The binder covered a surface on the C-terminal domain of a Streptomyces AMP-binding enzyme, running from a set of strands across adjoining loops to a helical stretch near the end of the chain. This surface mixed nonpolar and polar side chains, and its helical part was rich in positive charge. The binder was an 89-residue miniprotein that met it with its third and fourth helices.

Target sequence: MYPAEVEAALSTHPKVRQAAVLGLSDPAWGEQVAAVINATDPADPPTAAGLHDHLHTDLAPYKAPRHWYLADAIPANAMGKIQKFVLRRHQ

Starting binder sequence: SKEADRITEEIIKAAKKIIKENPKKSNKEVAEIVAKKIRKIILKQVEPDEDELEGFLDLVKIMISNQPDDEALYIIMLLAREYLDDALN

A model of the two together, with the target as the first chain:
């Protein structure tokens, strides 16, 4: 249930064009999960509650992102490169 | 690493100052200024892969563009620490 799996689940949402998910470690508070969402329609973006409900059937609650950010446009390769840094730390 | 932690601290201090000093600018304008400053801080102390640096800075700009607040800065801090630990090794 790692960032790539969460990204795949988010990508099936009709209001999500692209998602990048970050798992970031905090020594005091544990893993923090953040998501960057490129909406299919910027005028009608998904809500955090709607995205959380979308993930409900496939993910344990603690794996769902708690920090959500909308982006107007994200180069897929740039987001993928940053995710590789974060994923490597979890090995 | 201790070095990554020190550079991260410098980055967050600079971002906070820029946000505080530019209250009339749009979030997008503030994000660009912060990203330019962070790039300078990193390039002075690290010899990074260009694509990895740009990806990191793109995330910083996205987060500040949404909300230049303490929550965004906290996430940026965690991201910077991870990025710098990798870039310094």
């Amino acid at each position: 249930m790692y960032p790539a799996e969460v990204e795949a689940a988010l990508s099936t949402h009709p209001k999500v064009r692209q998602a990048a998910v970050l798992g970031l470690s905090d020594p005091a508070w544990g893993e923090q999960v953040a998501a960057v969402i490129n909406a299919t329609d910027p005028a009608d973006p998904p809500t955090a509650a709607g995205l959380h409900d979308h993930l409900h059937t496939d993910l344990a609650p603690y794996k769902a992102p708690r920090h959500w950010y909308l982006a107007d446009a994200i180069p897929a390769n740039a987001m993928g490169k940053i995710q590789k840094f974060v994923l490597r730390r979890h090995q | 690493s201790k070095e990554a932690d020190r550079i991260t601290e410098e980055i967050i201090k600079a971002a906070k100052k820029i946000i505080k000093e530019n209250p009339k600018k749009s979030n997008k304008e503030v994000a660009e200024i912060v990203a330019k400053k962070i790039r300078k801080i990193i390039l002075k102390q690290v010899e990074p892969d260009e694509d990895e640096l740009e990806g990191f800075l793109d995330l910083v700009k996205i987060m500040i563009s949404n909300q230049p607040d303490d929550e965004a800065l906290y996430i940026i801090m965690l991201l910077a620490r991870e990025y710098l630990d990798d870039a310094l090794n």

All structures and outcomes described here are predictions from a structural model, plausible but never measured. Each variant was made from, and compared with, the current lead, meaning the best design up to that point.

## Q67->Y

The replacement Q67->Y was predicted to be severely damaging. The glutamine sat in a binder loop and only grazed target W68 and Y69, and with tyrosine the binder could not be placed reliably. The bulky ring may have been hard to accommodate, although such light contacts did not explain so large a loss.

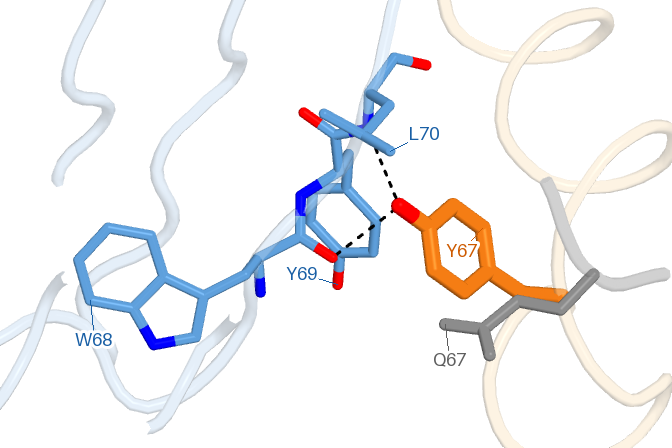
Binder Q67->Y, with the old side chain in gray, the new one in orange, and target W68, Y69 and L70 in blue. Throughout, dashed lines are the polar contacts of just the one model drawn; the text follows the consensus of the predictions, so the two can differ.

## E52->D and D86->E

Together, E52->D in helix 3 and D86->E in helix 4 outperformed the starting design in silico, and this variant became the current lead. Binder E52 had made no lasting contact, whereas D52 lay against target K81 and K84 and formed salt bridges with them. Binder E86 kept the bridge to target R88, packed against that residue and also reached target K81. Elsewhere, binder K28 paired with target D72, and binder E54 met target N77. Both replacements preserved charge, so the gain probably came from better placement of the acids, though neither could be credited alone.

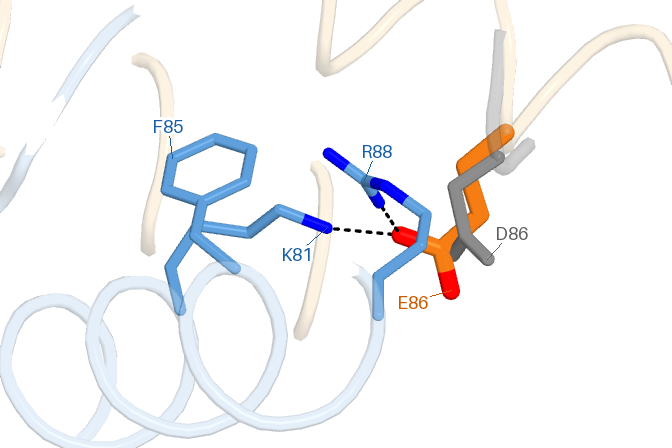
Binder D86->E with target K81, F85 and R88.

## L79->Y and R81->E

Combining L79->Y and R81->E in helix 4 was computed to be highly unfavorable. Binder L79 had rested on target L24 and F85, while binder R81 only brushed target P27. The variant had no dependable binding geometry. Tyrosine may have crowded a site suited to leucine, but the charge reversal could also have been responsible.

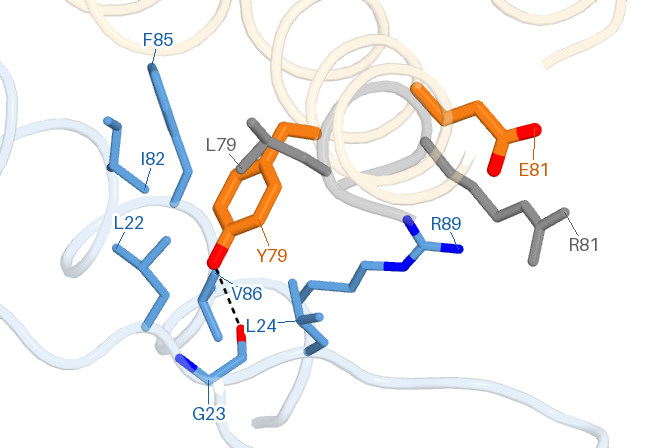
Binder L79->Y and R81->E with target residues including L24, I82 and F85.

## E82->W

With E82->W in helix 4, the binder underperformed the current lead in silico. The glutamate had touched target L24 and F85, made hydrogen bonds involving backbone atoms with target S25 and R88, and formed a salt bridge with target R89. Tryptophan lay against target F85, V86 and R89 without those polar bonds, and binder D52 lost target K84. The larger nonpolar surface apparently did not compensate.

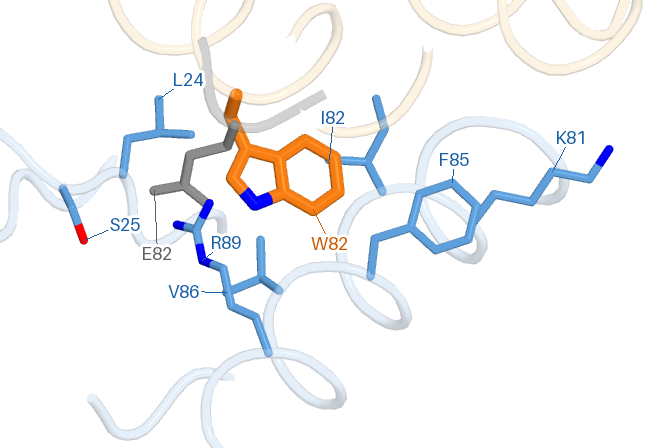
Binder E82->W with target residues including S25, F85, V86 and R89.

## N66->I and A72->L

The pairing of N66->I in helix 3 with A72->L in helix 4 was predicted to be very damaging. Binder N66 had contacted target Y69 and L70 and hydrogen-bonded to the L70 backbone, while binder A72 scarcely reached target Y69. No credible complex emerged for the variant. An isoleucine side chain cannot make that hydrogen bond, and leucine needs more room than alanine, so either change could have contributed.

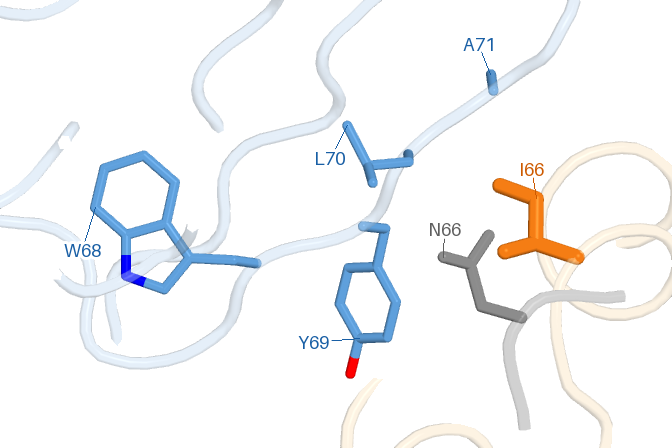
Binder N66->I with target W68, Y69, L70 and A71.

## Y74->L

Y74->L, in helix 4, was computed to be unfavorable. The tyrosine had lain against target D26 and Q32 and hydrogen-bonded to D26. Leucine touched target W29 instead, the binder shifted, and binder E82 lost its bond to the backbone of target S25. The ring and its hydroxyl therefore seemed to help position helix 4.

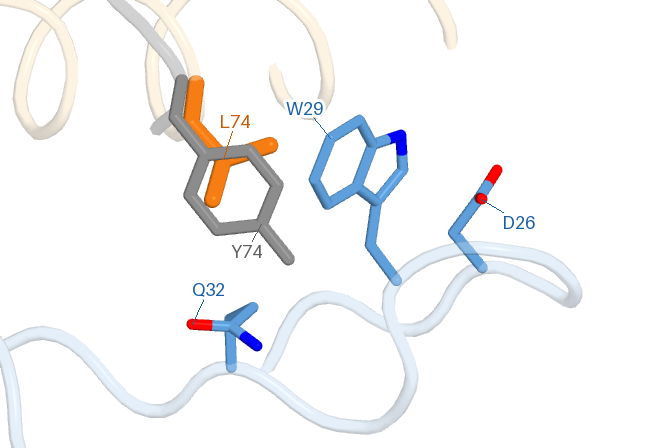
Binder Y74->L with target D26, W29 and Q32.

## E54->H and M63->N

A variant carrying E54->H and M63->N, both in helix 3, underperformed by a wide margin in silico. Binder E54 had leaned on target N77 and binder M63 on target Y69, but the variant's placement was uncertain. A short, polar asparagine would plausibly cover an aromatic ring less well than methionine, although its effect could not be separated from that of the histidine.

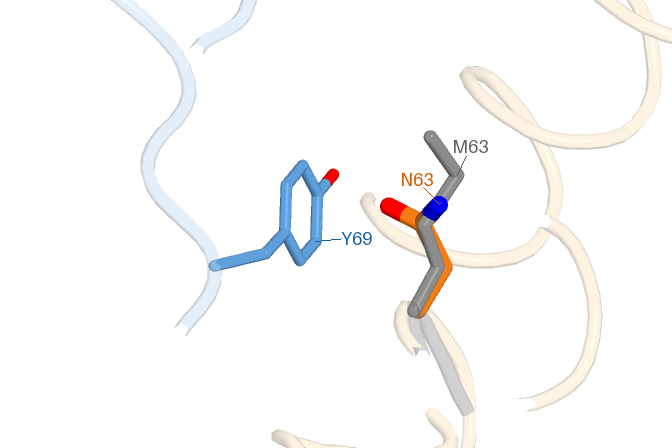
Binder M63->N beside target Y69, with the variant laid onto the earlier design's pose.

## L59->I

The helix 3 replacement L59->I was predicted to be damaging. Leucine and isoleucine both contacted target A78, K81 and I82, so the contacts offered no explanation. Isoleucine branches closer to the backbone and generally favors helices less, which may have mattered.

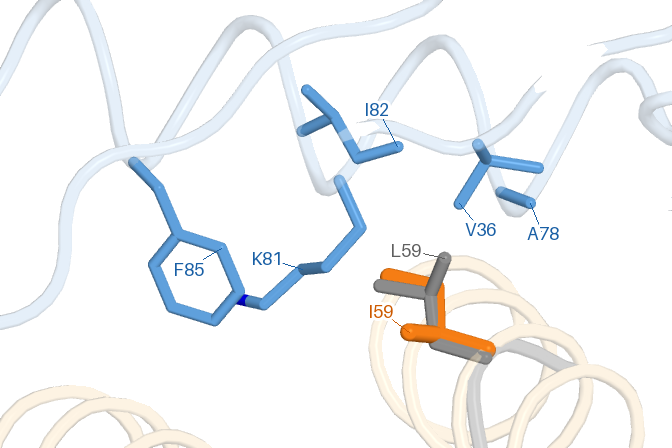
Binder L59->I with target residues including A78, K81 and I82.

## E71->M and Y74->Q

Introducing E71->M and Y74->Q into helix 4 was computed to be strongly unfavorable. Binder M71 still touched target H67 but lacked the glutamate's hydrogen bond to it. Binder Q74 gave up target D26 and Q32 and only skimmed target W29, while binder E82 again lost its bond to target S25. Losing polar anchors at both replaced positions was a likely cause.

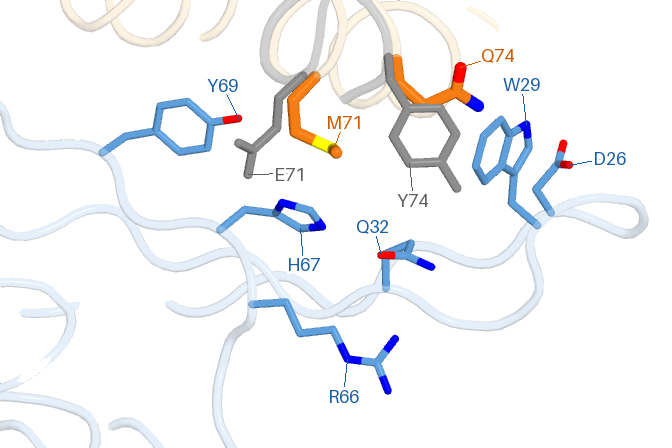
Binder E71->M and Y74->Q with target residues including D26, W29, Q32 and H67.

## I75->M

I75->M, in helix 4, was predicted to be advantageous and joined D52 and E86 in the current lead. Isoleucine had contacted target H67, and methionine kept that contact while extending to target Q32. Its longer, flexible nonpolar chain probably fitted better across these strand residues.

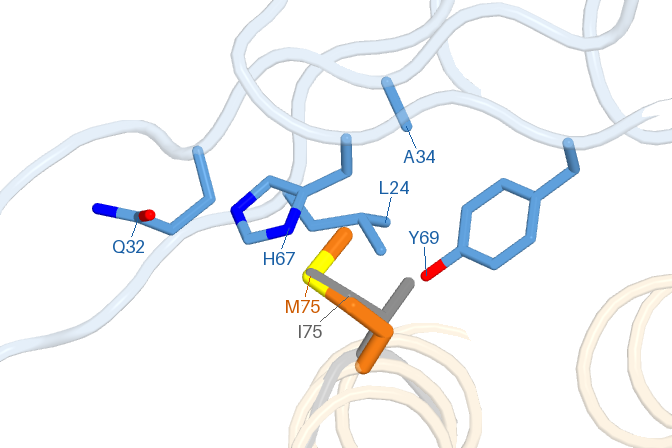
Binder I75->M with target residues including Q32 and H67.

## D58->E

The variant with D58->E in helix 3 outperformed the current lead in silico and took its place. Aspartate had touched target P75 and A78, whereas glutamate retained only P75. Nearby, binder L59 gained target P75 and M79, and binder I62 gained target Y69, although binder D52 lost its bridge to target K84. The benefit may thus have come indirectly, through resettling of the neighboring nonpolar side chains.

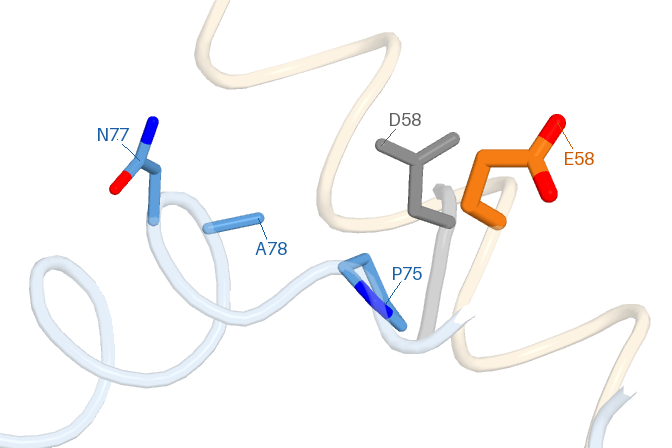
Binder D58->E with target P75, N77 and A78.

## M75->Q

In helix 4, M75->Q was computed to be highly unfavorable. Glutamine kept contact with target H67 and added a hydrogen bond to it, but exchanged target Q32 for L24. Binder L59 also left target P75 and M79. Because glutamine resembles methionine in length, the result suggested that nonpolar character mattered here more than an added hydrogen bond.

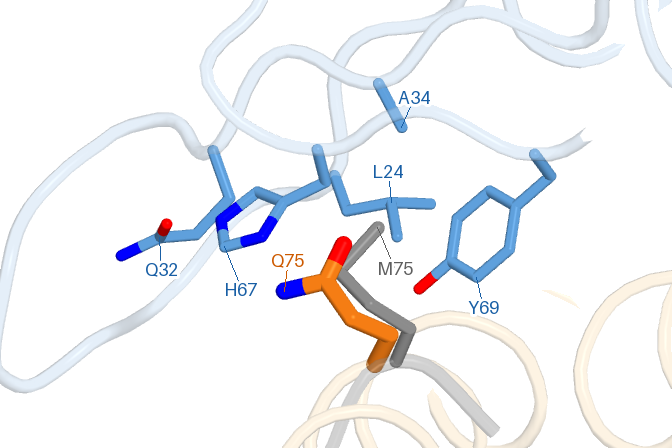
Binder M75->Q with target residues including L24, Q32 and H67.

## L59->I alongside E58 and M75

Tried on the lead that now contained E58 and M75, L59->I again underperformed in silico. Leucine had rested on target P75 and M79, whereas isoleucine met target A78, K81 and I82, and binder I62 lost target Y69 and P75. Agreement between the two backgrounds pointed to a preference for leucine's shape.

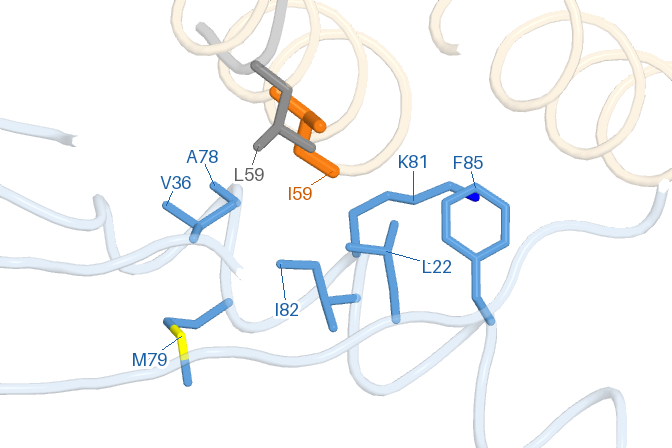
Binder L59->I with target residues including A78, M79, K81 and I82.

## M75->K

M75->K was predicted to be severely damaging. Like glutamine, lysine touched target L24 and H67 and hydrogen-bonded to H67, while losing methionine's contact with target Q32. The binder shifted, bringing its D49 and D52 to target R88. The cost of partly burying a charge could explain the result, consistent with a nonpolar preference at this helix 4 position.

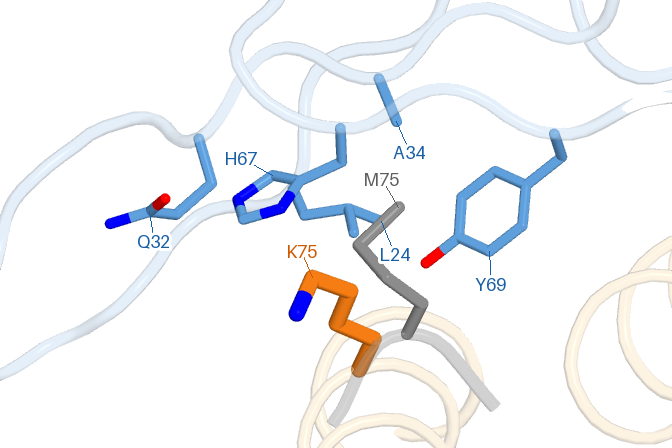
Binder M75->K with target residues including L24, Q32 and H67.

## M63->V

Shortening a helix 3 side chain with M63->V was computed to be unfavorable. Valine still touched target Y69, as methionine had, but binder I62 lost that ring and binder L59 left target P75 and M79. A short, branched residue may have supported the surrounding packing less well.

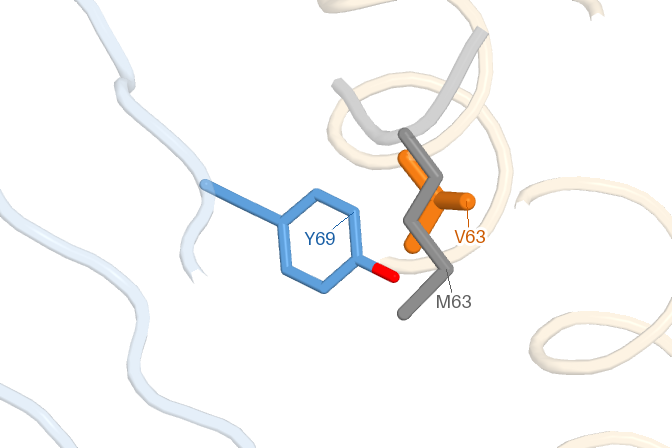
Binder M63->V with target Y69.

## D49->N

The loop replacement D49->N underperformed the current lead in silico. Neither residue made a persistent target contact, so there was no direct explanation, although removing negative charge near a basic surface may have contributed. Binder D52 switched its salt bridge from target K81 to K84, and binder L59 left target P75 and M79. The latter movement had accompanied several unrelated replacements, making it weak evidence of a specific cause.

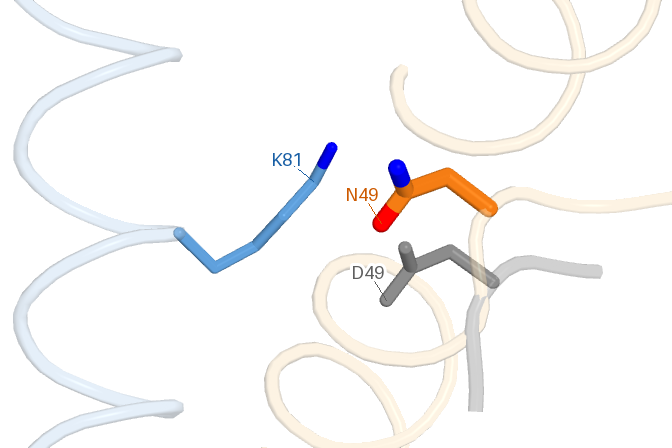
Binder D49->N with target K81.

## I62->L

I62->L, in helix 3, was predicted to be very damaging. Isoleucine had contacted target V36, Y69, A71 and P75, and leucine kept all but P75. Binder L59 also lost target P75 and M79, and binder L79 lost target I82. Since the two side chains are isomers, this site appeared sensitive to where the chain branched.

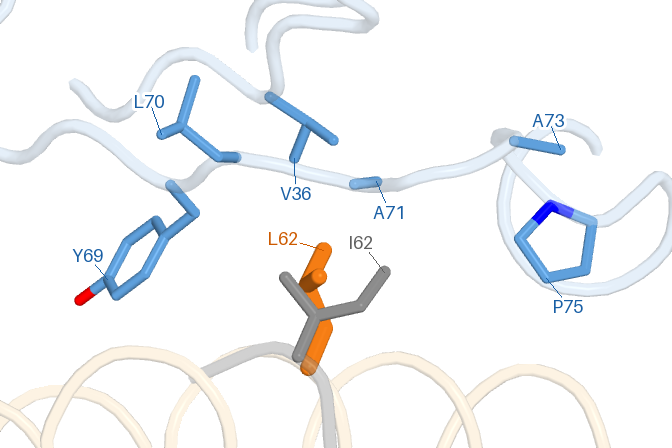
Binder I62->L with target residues including V36, Y69, A71 and P75.

## The resulting design

The best design carried E52->D, D58->E, I75->M and D86->E. It far outperformed the starting binder in silico, and its interface was predicted with confidence.

Final binder sequence: SKEADRITEEIIKAAKKIIKENPKKSNKEVAEIVAKKIRKIILKQVEPDEDDLEGFLELVKIMISNQPDDEALYMIMLLAREYLDEALN

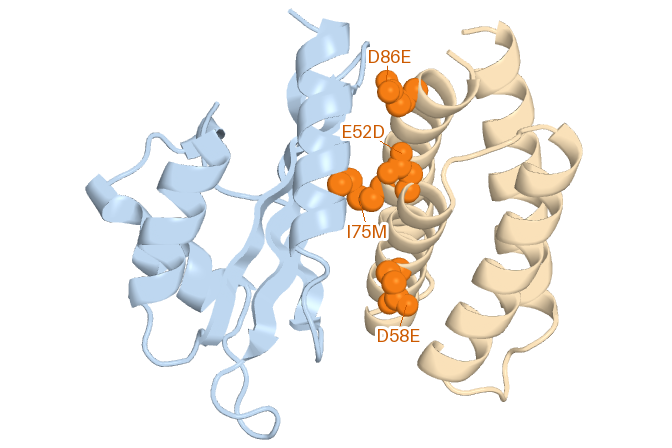
The whole final complex, with the target in pale blue, the binder in pale orange and the side chains that differ from the start as orange spheres.

Along binder helix 3, the predictions favored closely fitted nonpolar residues: L59 against target P75 and M79, I62 against target V36, Y69, A71 and P75, and M63 against target Y69. Binder N66 added a hydrogen bond to the target L70 backbone. Along helix 4, they favored methionine at 75 across target Q32 and H67, and tyrosine at 74 bonded to target D26. Binder E71 bonded to target H67, while binder L78 and L79 covered target L24.

Toward the target's basic helical stretch and the loop before it, the predictions favored acids of suitable length. In the final model, binder D52 paired with target K81, binder E86 with target R88 and R89, and binder E82 hydrogen-bonded to target H90, while binder E58 lay against target P75.

The predictions argued against polar or charged residues at binder position 75, exchanging leucine and isoleucine at 59 or 62, shortening M63, and removing the tyrosine at 74 or the acids at 49 and 82. None of the variants that introduced an aromatic ring at binder position 67, 79 or 82 was favored. Every retained replacement preserved charge or nonpolar character and adjusted the side chain's reach.